# Mutations in a nanobody modelled against a DUF721 domain

A glutamate sits beside leucines and a phenylalanine in the largely helical site studied here, on a DUF721 domain-containing protein from a candidate division Zixibacteria bacterium. The binder is a 113-residue nanobody. All structures and outcomes are computed, and no affinity is measured.

Target sequence: MAREPEKIGGLIAGYLDKLGFSSRLGKQEAVLHWSEIVGPRIAQETQAVRIDGDTLVVKVTQAAWRQQLSFLKGELLAKLDSKLEKGCIKDIRFI

Starting nanobody: DVQLQASGGGSVQAGGSLRLSCVASQNPSSFLSVGWYRQVPGSQRERVALILEDFIDYAGSVEGRFTISRDNAKNSIYLQMNNLKPEDSAVYYCRANLDGQYWGQGTQVTVSS

The predicted pose of the binder on its target:
Amino acid sequence: MAREPEKIGGLIAGYLDKLGFSSRLGKQEAVLHWSEIVGPRIAQETQAVRIDGDTLVVKVTQAAWRQQLSFLKGELLAKLDSKLEKGCIKDIRFI
Amino acid sequence: DVQLQASGGGSVQAGGSLRLSCVASQNPSSFLSVGWYRQVPGSQRERVALILEDFIDYAGSVEGRFTISRDNAKNSIYLQMNNLKPEDSAVYYCRANLDGQYWGQGTQVTVSS
């Protein structure tokens, strides 16, 4: 398999993309950059904690905010799609 | 108690323009989000334009032709609609999210070929 260094490098990068590593890195950006993505008002009451499949899990500090955020889910997904690769996060679970 | 009053609908020829207005009972910057939705009979409401904090987004079918804005001094949210097409004909609603979701009354937009 290791023929030429340049061919092997390109093949390995393409292989990693096929295994979904790029998608996982895009999903982790949602966790790492949640506060920048959603803005200060939402960030004060929430914390992105992990990725579960294609779902971003977000802890919410107050029960009243959980209901408000459920009404905003479609809008938050639109914002995630604009900041990340489209479709890498398909749902948000508020806990 | 948040109240929203939408207006500015009407009939126009294809290629024309309309501006919809939505007067809110409080400063629109206090809302988490504001948006415009539209609905034709027999279909679900679709989001046309959104302001969420500093993020602005449009449905693909209207991008480049419609502009959402707000004027906090006038407690108003606008939808400027340019280069209108017959498929833009619908009842348009403004929406705001604060401690719940609030909807304005619909305003009819009709675009003739």

Numbering is sequential along each chain and follows no antibody scheme. In the starting model, that glutamate, target Glu75, forms a salt bridge with binder Arg95 and hydrogen bonds with binder Ser33 and Asn97. Binder Leu32 lies against target Arg41, Trp65, Gln68 and Leu72. Every mutation is made in the binder, on the best design so far, called the incumbent.

Design 1. With E53F, binding is expected to decrease sharply relative to the incumbent. Glu53 in CDR2 rests against target Arg41, whereas the variant cannot be placed reliably on the target. Phenylalanine removes a negative charge near the arginine and adds a bulky ring, and either change could be responsible.

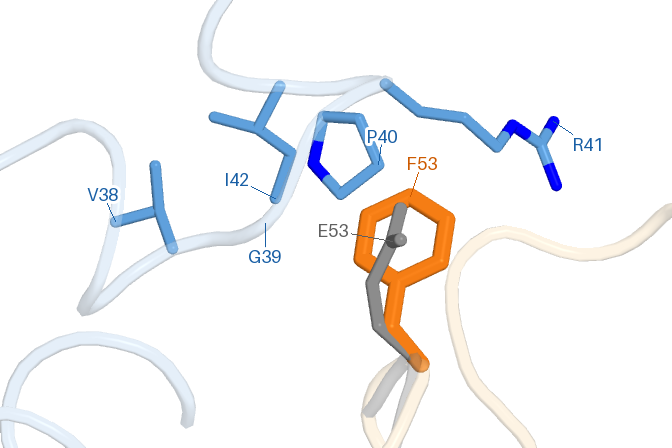
E53F laid onto the earlier pose near target Pro40, Arg41 and Ile42, with the old side chain gray, the new one orange and target residues blue. Each close-up shows one of several predicted models, with close polar atoms joined by dashes; the text follows the consensus of the predictions, so the two can differ.

Design 2. The computed outcome of F55I is negative for binding. Phe55 in CDR2 covers target Ala78, Lys79 and Ser82, and with isoleucine the binding mode becomes uncertain. A smaller, branched side chain probably cannot replace the broad face of the ring.

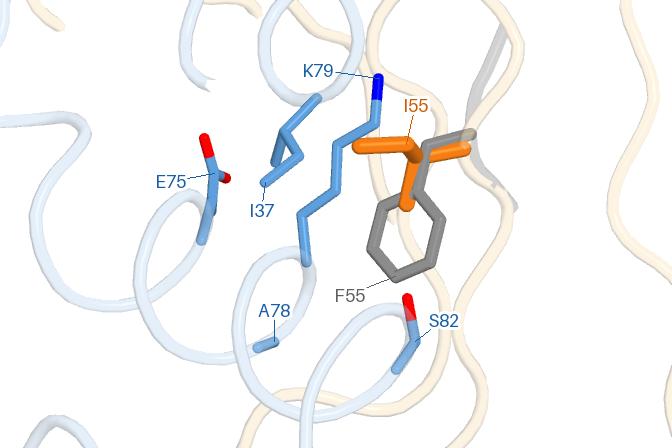
F55I laid onto the earlier pose near target Ala78, Lys79 and Ser82.

Design 3. For L32R with L50G, predicted affinity declines steeply. Leu32 in CDR1 touches target Trp65 and Leu72, while Leu50 in CDR2 leans on target Glu75. The variant yields no dependable complex. Arginine brings charge to a partly hydrophobic patch near target Arg41, and glycine removes a side chain, so both are plausible causes.

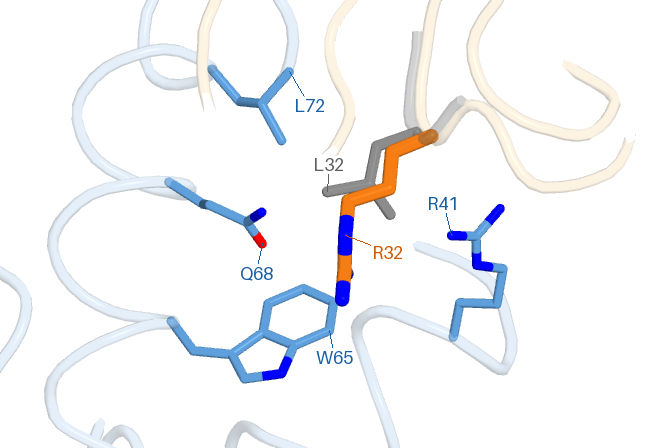
L32R laid onto the earlier pose near target Arg41, Trp65, Gln68 and Leu72.

Design 4. Once L50R and D57R are introduced, binding is expected to fall far below the incumbent's. In CDR2, Leu50 contacts target Glu75 and Asp57 only grazes target Ala78. No clear pose emerges for the variant. Although arginine could pair with Glu75, these long cations may crowd a region already holding binder Arg47 and Arg95.

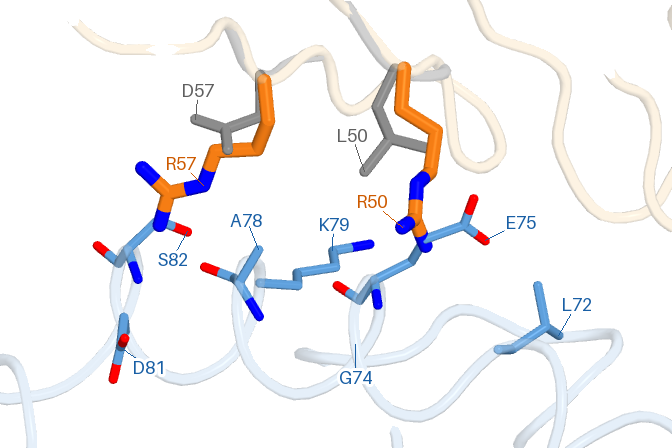
L50R and D57R laid onto the earlier pose near target Glu75, Ala78, Lys79 and Asp81.

Design 5. F55M with N97S is computed to be unfavorable for binding. Methionine replaces the ring over target Ala78 and Lys79. Serine shortens Asn97 in CDR3, which touches target Leu72 and hydrogen bonds to Glu75. Both may offer less contact surface, but the variant's placement is too uncertain to tell.

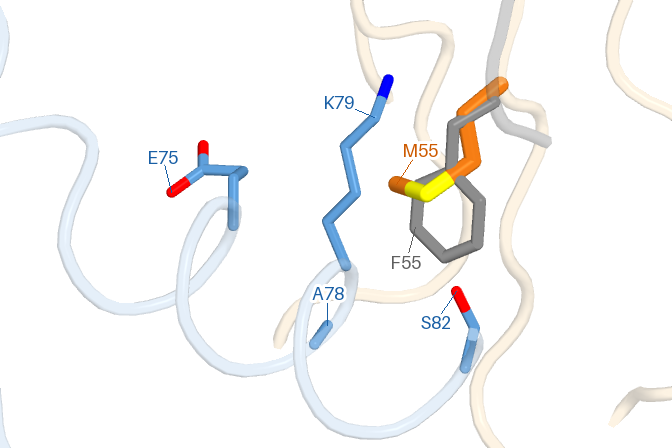
F55M near target Glu75, Ala78, Lys79 and Ser82.

Design 6. For L52F with R95G, predicted affinity declines. Leu52 in CDR2 sits against target Glu75 and Leu76. Arg95 in CDR3 pairs with Glu75 and hydrogen bonds to the backbone of target Phe71, and glycine can replace neither side-chain interaction. That loss is a likely cause, although the larger ring at 52 may contribute and the pose is unresolved.

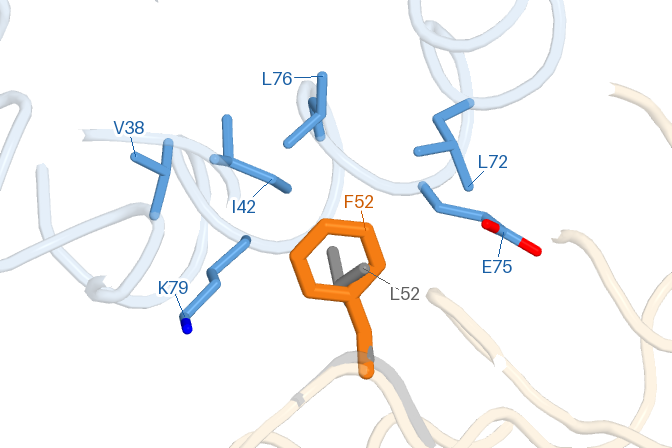
L52F laid onto the earlier pose near target Leu72, Glu75 and Leu76.

Design 7. With N97V, binding is expected to increase greatly, and this design becomes the incumbent. Valine keeps the contact with target Leu72 and gives up the hydrogen bond to Glu75. A compact hydrophobic group apparently suits the leucine better than an amide does, while Glu75 still has other polar partners.

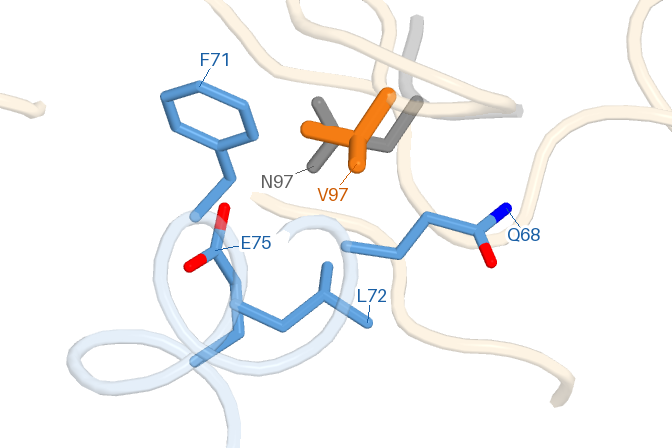
N97V near target Gln68, Phe71, Leu72 and Glu75.

Design 8. The computed outcome of S30K with D54P is strongly negative. Ser30 in CDR1 hydrogen bonds to target Arg41 through its backbone, and Asp54 in CDR2 brushes target Lys79. The variant has no well-defined position on the target. Lysine may be repelled by Arg41, and proline may distort CDR2.

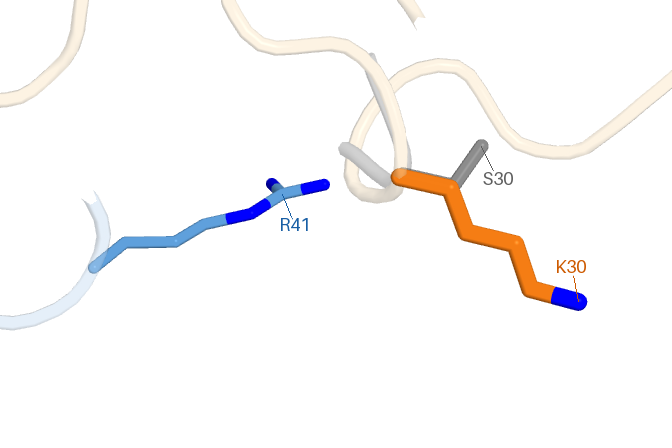
S30K laid onto the earlier pose beside target Arg41.

Design 9. For S33N with D54V, predicted affinity drops markedly. Ser33 in CDR1 fits against target Glu75 and hydrogen bonds to it, while Asp54 has only marginal contact with target Lys79. Asparagine may be too large for the serine's space, and valine removes a charge near the lysine. Without a reliable model of the complex, both explanations remain tentative.

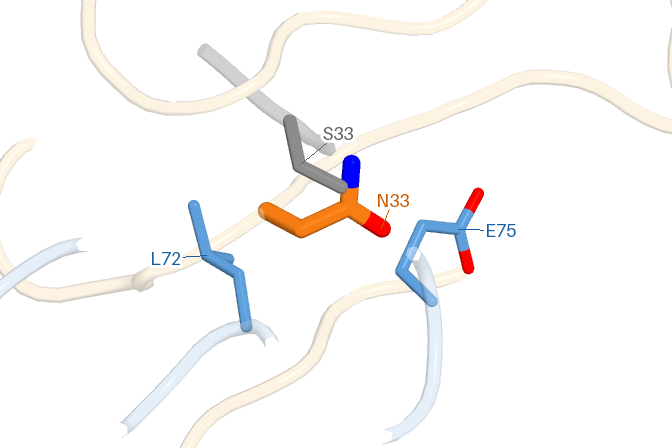
S33N near target Leu72 and Glu75.

Design 10. Once S29D and V97S are introduced, binding is expected to decrease substantially. Ser29 in CDR1 scarcely reaches target Arg41, and Val97 lies on target Leu72. The variant's pose is uncertain. Aspartate could complement the arginine, so the smaller, polar side chain at 97 is the likelier cause, though this pair does not isolate it.

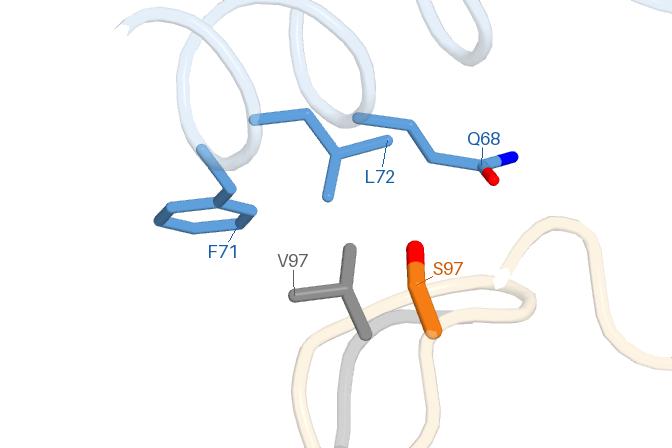
V97S near target Gln68, Phe71 and Leu72.

Design 11. L52H with D54Y is computed to be highly unfavorable. His52 hydrogen bonds to target Glu75 but lacks the leucine's contacts with target Leu72 and Leu76. Tyr54 reaches target Gly39 and Pro40, while binder Phe55 leaves target Ala78 and Ser82. The new interactions seem not to repay the lost nonpolar packing.

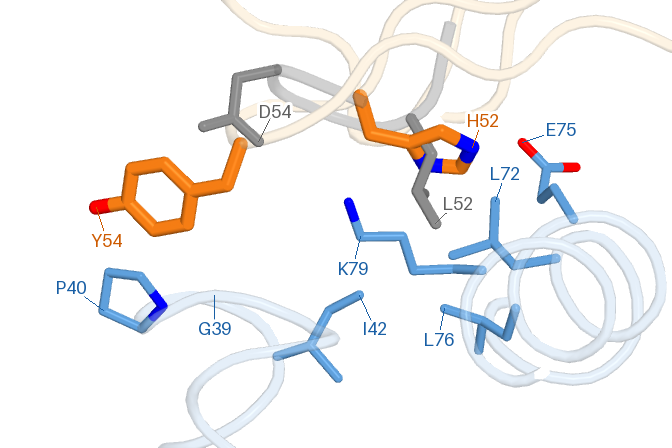
L52H and D54Y near target Gly39, Pro40, Leu72, Glu75 and Leu76.

Design 12. For E53P with F55W, predicted affinity improves, and both mutations are carried forward. The pose shifts. Pro53 rests on target Arg41, which Glu53 only skims in the incumbent. Trp55 exchanges the phenylalanine's contacts with target Ala78 and Ser82 for Val38, Ile42, Glu75 and Leu76, and keeps Lys79. Binder Asp54 now meets target Gly39 and Pro40 and hydrogen bonds to the Arg41 backbone, while binder Ser30 and Leu32 release Arg41. The indole plausibly fills a hydrophobic groove as proline stiffens the loop, but their contributions cannot be separated.

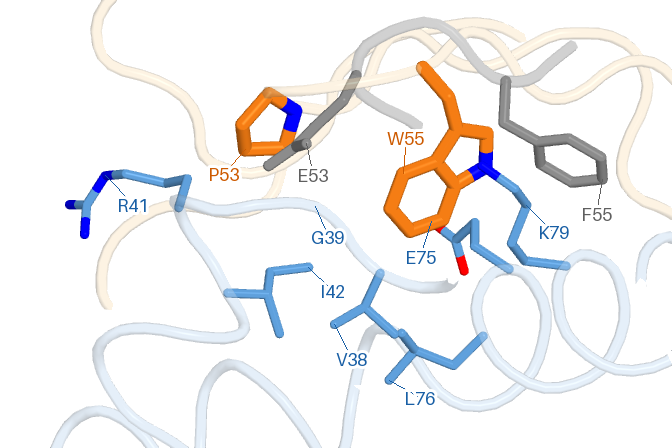
F55W and E53P near target Val38, Arg41, Ile42, Leu76 and Lys79.

Design 13. With L32A and L50D, binding is expected to decrease. Ala32 still touches target Gln68 but falls short of Trp65 and Leu72. Asp50 places a negative charge close to target Glu75, which also loses its hydrogen bond with binder Ser33. Reduced packing and charge repulsion could each explain the decline.

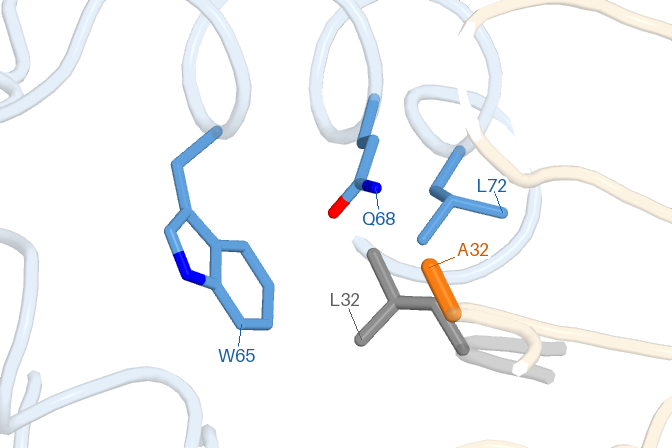
L32A near target Trp65, Gln68 and Leu72.

Design 14. The computed outcome of R95H with G100S, both in CDR3, is strongly negative. The pose shifts, and His95 only grazes target Gln68, without the arginine's bonds to Glu75 and the Phe71 backbone. Position 100 stays peripheral, moving from target Phe71 toward Ala64. Binder Arg47 takes up a salt bridge with Glu75, but binder Ser33 loses its bond there and Leu32 leaves target Leu72. Histidine, shorter and mostly neutral, probably cannot hold the original arrangement.

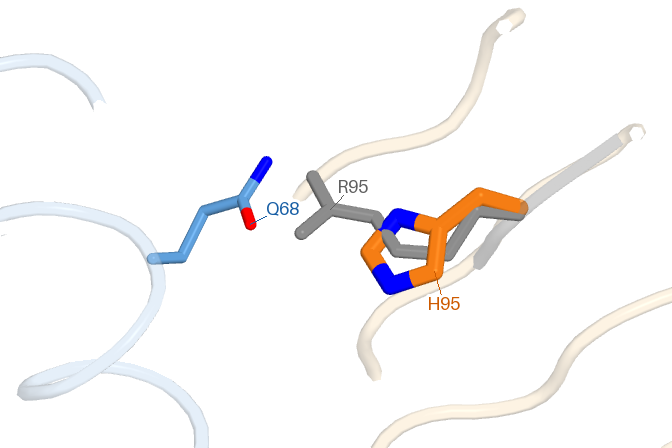
R95H near target Gln68, with the old binder laid onto the new pose.

Design 15. For L32Q with G100S, predicted affinity declines sharply. Gln32 keeps contact with target Trp65 and hydrogen bonds to Gln68, but it no longer meets Leu72. Ser100, like the glycine, just brushes target Phe71, and binder Arg47 loses contact with target Gly74. Weaker hydrophobic packing at 32 is a reasonable explanation, although serine may also alter the shape of CDR3.

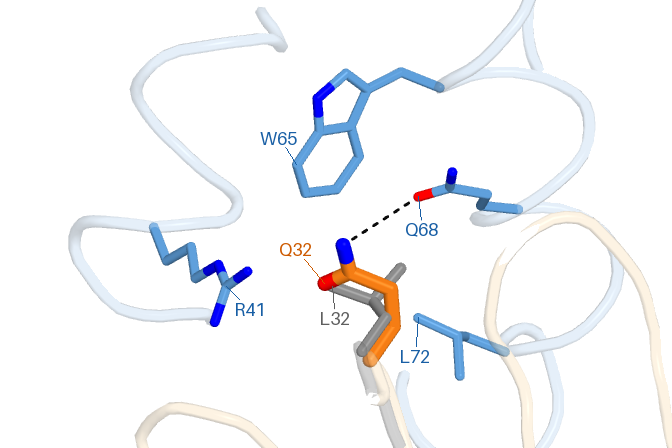
L32Q near target Arg41, Trp65, Gln68 and Leu72.

Design 16. Once D99G and G100N are introduced, binding is expected to increase, and the pair joins the incumbent. Asp99 in CDR3 makes only glancing contact with target Gln67 and Gln68, whereas Gly99 hydrogen bonds to both through its backbone. Binder Leu98 gives up its backbone bond to Gln68, and Asn100 stays at the fringe of target Gln67 and Phe71. The pair may let the loop turn its backbone toward the glutamines.

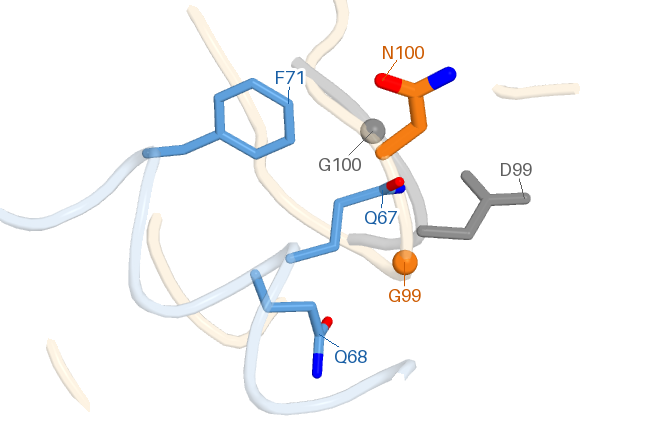
D99G and G100N near target Gln67, Gln68 and Phe71.

Design 17. V97S alone is computed to be highly unfavorable for binding. Val97 by now nestles against target Gln68, Phe71 and Leu72, and the serine variant cannot be positioned with confidence. Together with the asparagine and the earlier serine variants, this suggests that the position needs a nonpolar side chain.

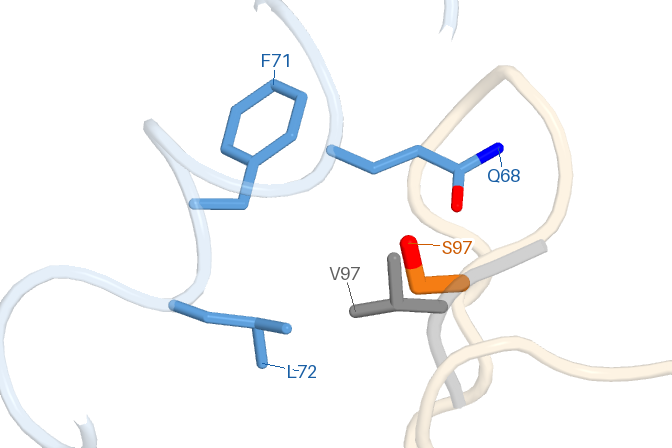
V97S near target Gln68, Phe71 and Leu72.

Design 18. For W55D, predicted affinity falls steeply. Asp55 forms a salt bridge with target Lys79 but abandons the tryptophan's contacts with Val38, Ile42, Glu75 and Leu76. Target Glu75 gains a hydrogen bond from binder Tyr37, while losing its bond with Ser33 and its contact with Leu52. The ion pair appears to be a poor substitute for a large ring against hydrophobic residues.

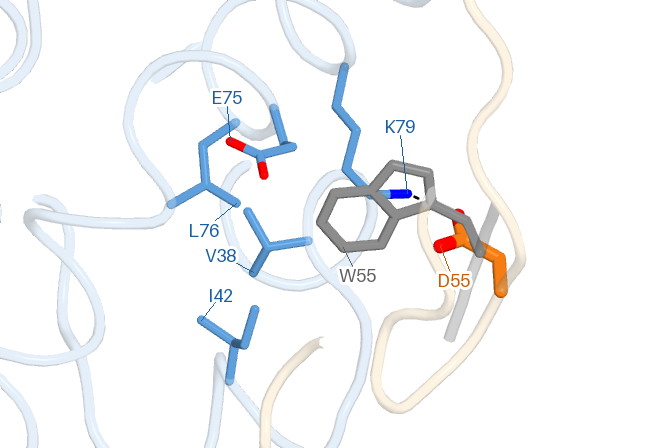
W55D near target Val38, Ile42, Glu75, Leu76 and Lys79.

The best design overall is design 16, which carries E53P, F55W, N97V, D99G and G100N. Its interface is modelled with confidence, and it is predicted to bind far better than the starting nanobody.

Final nanobody: DVQLQASGGGSVQAGGSLRLSCVASQNPSSFLSVGWYRQVPGSQRERVALILPDWIDYAGSVEGRFTISRDNAKNSIYLQMNNLKPEDSAVYYCRAVLGNQYWGQGTQVTVSS

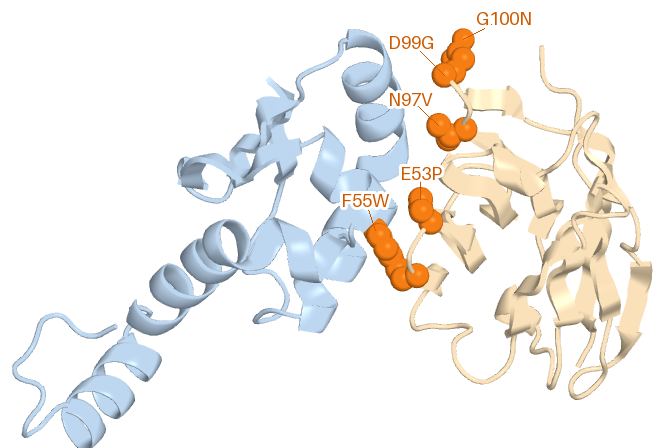
The final complex, with the target pale blue, the binder pale orange and side chains that differ from the start shown as orange spheres.

The predictions favor a binder that gives target Glu75 polar partners and covers the hydrophobic surface on either side. The clearest preferences, supported by single mutations, are for valine at binder position 97, against target Phe71 and Leu72, and a large aromatic residue at 55, where tryptophan reaches target Val38, Ile42 and Leu76. Paired mutations suggest keeping binder Arg95 and Ser33 for Glu75, and leucines at 32, 50 and 52 for packing. At the edges, the favored loops place binder Pro53 and Asp54 by target Arg41, and Gly99, alongside Asn100, by target Gln67 and Gln68.

The predictions disfavor polar side chains at 97, small or nonaromatic ones at 55, phenylalanine at 53 and, less certainly, an acid at 50 beside Glu75. A new hydrogen bond or salt bridge is generally not expected to help when it costs hydrophobic contact.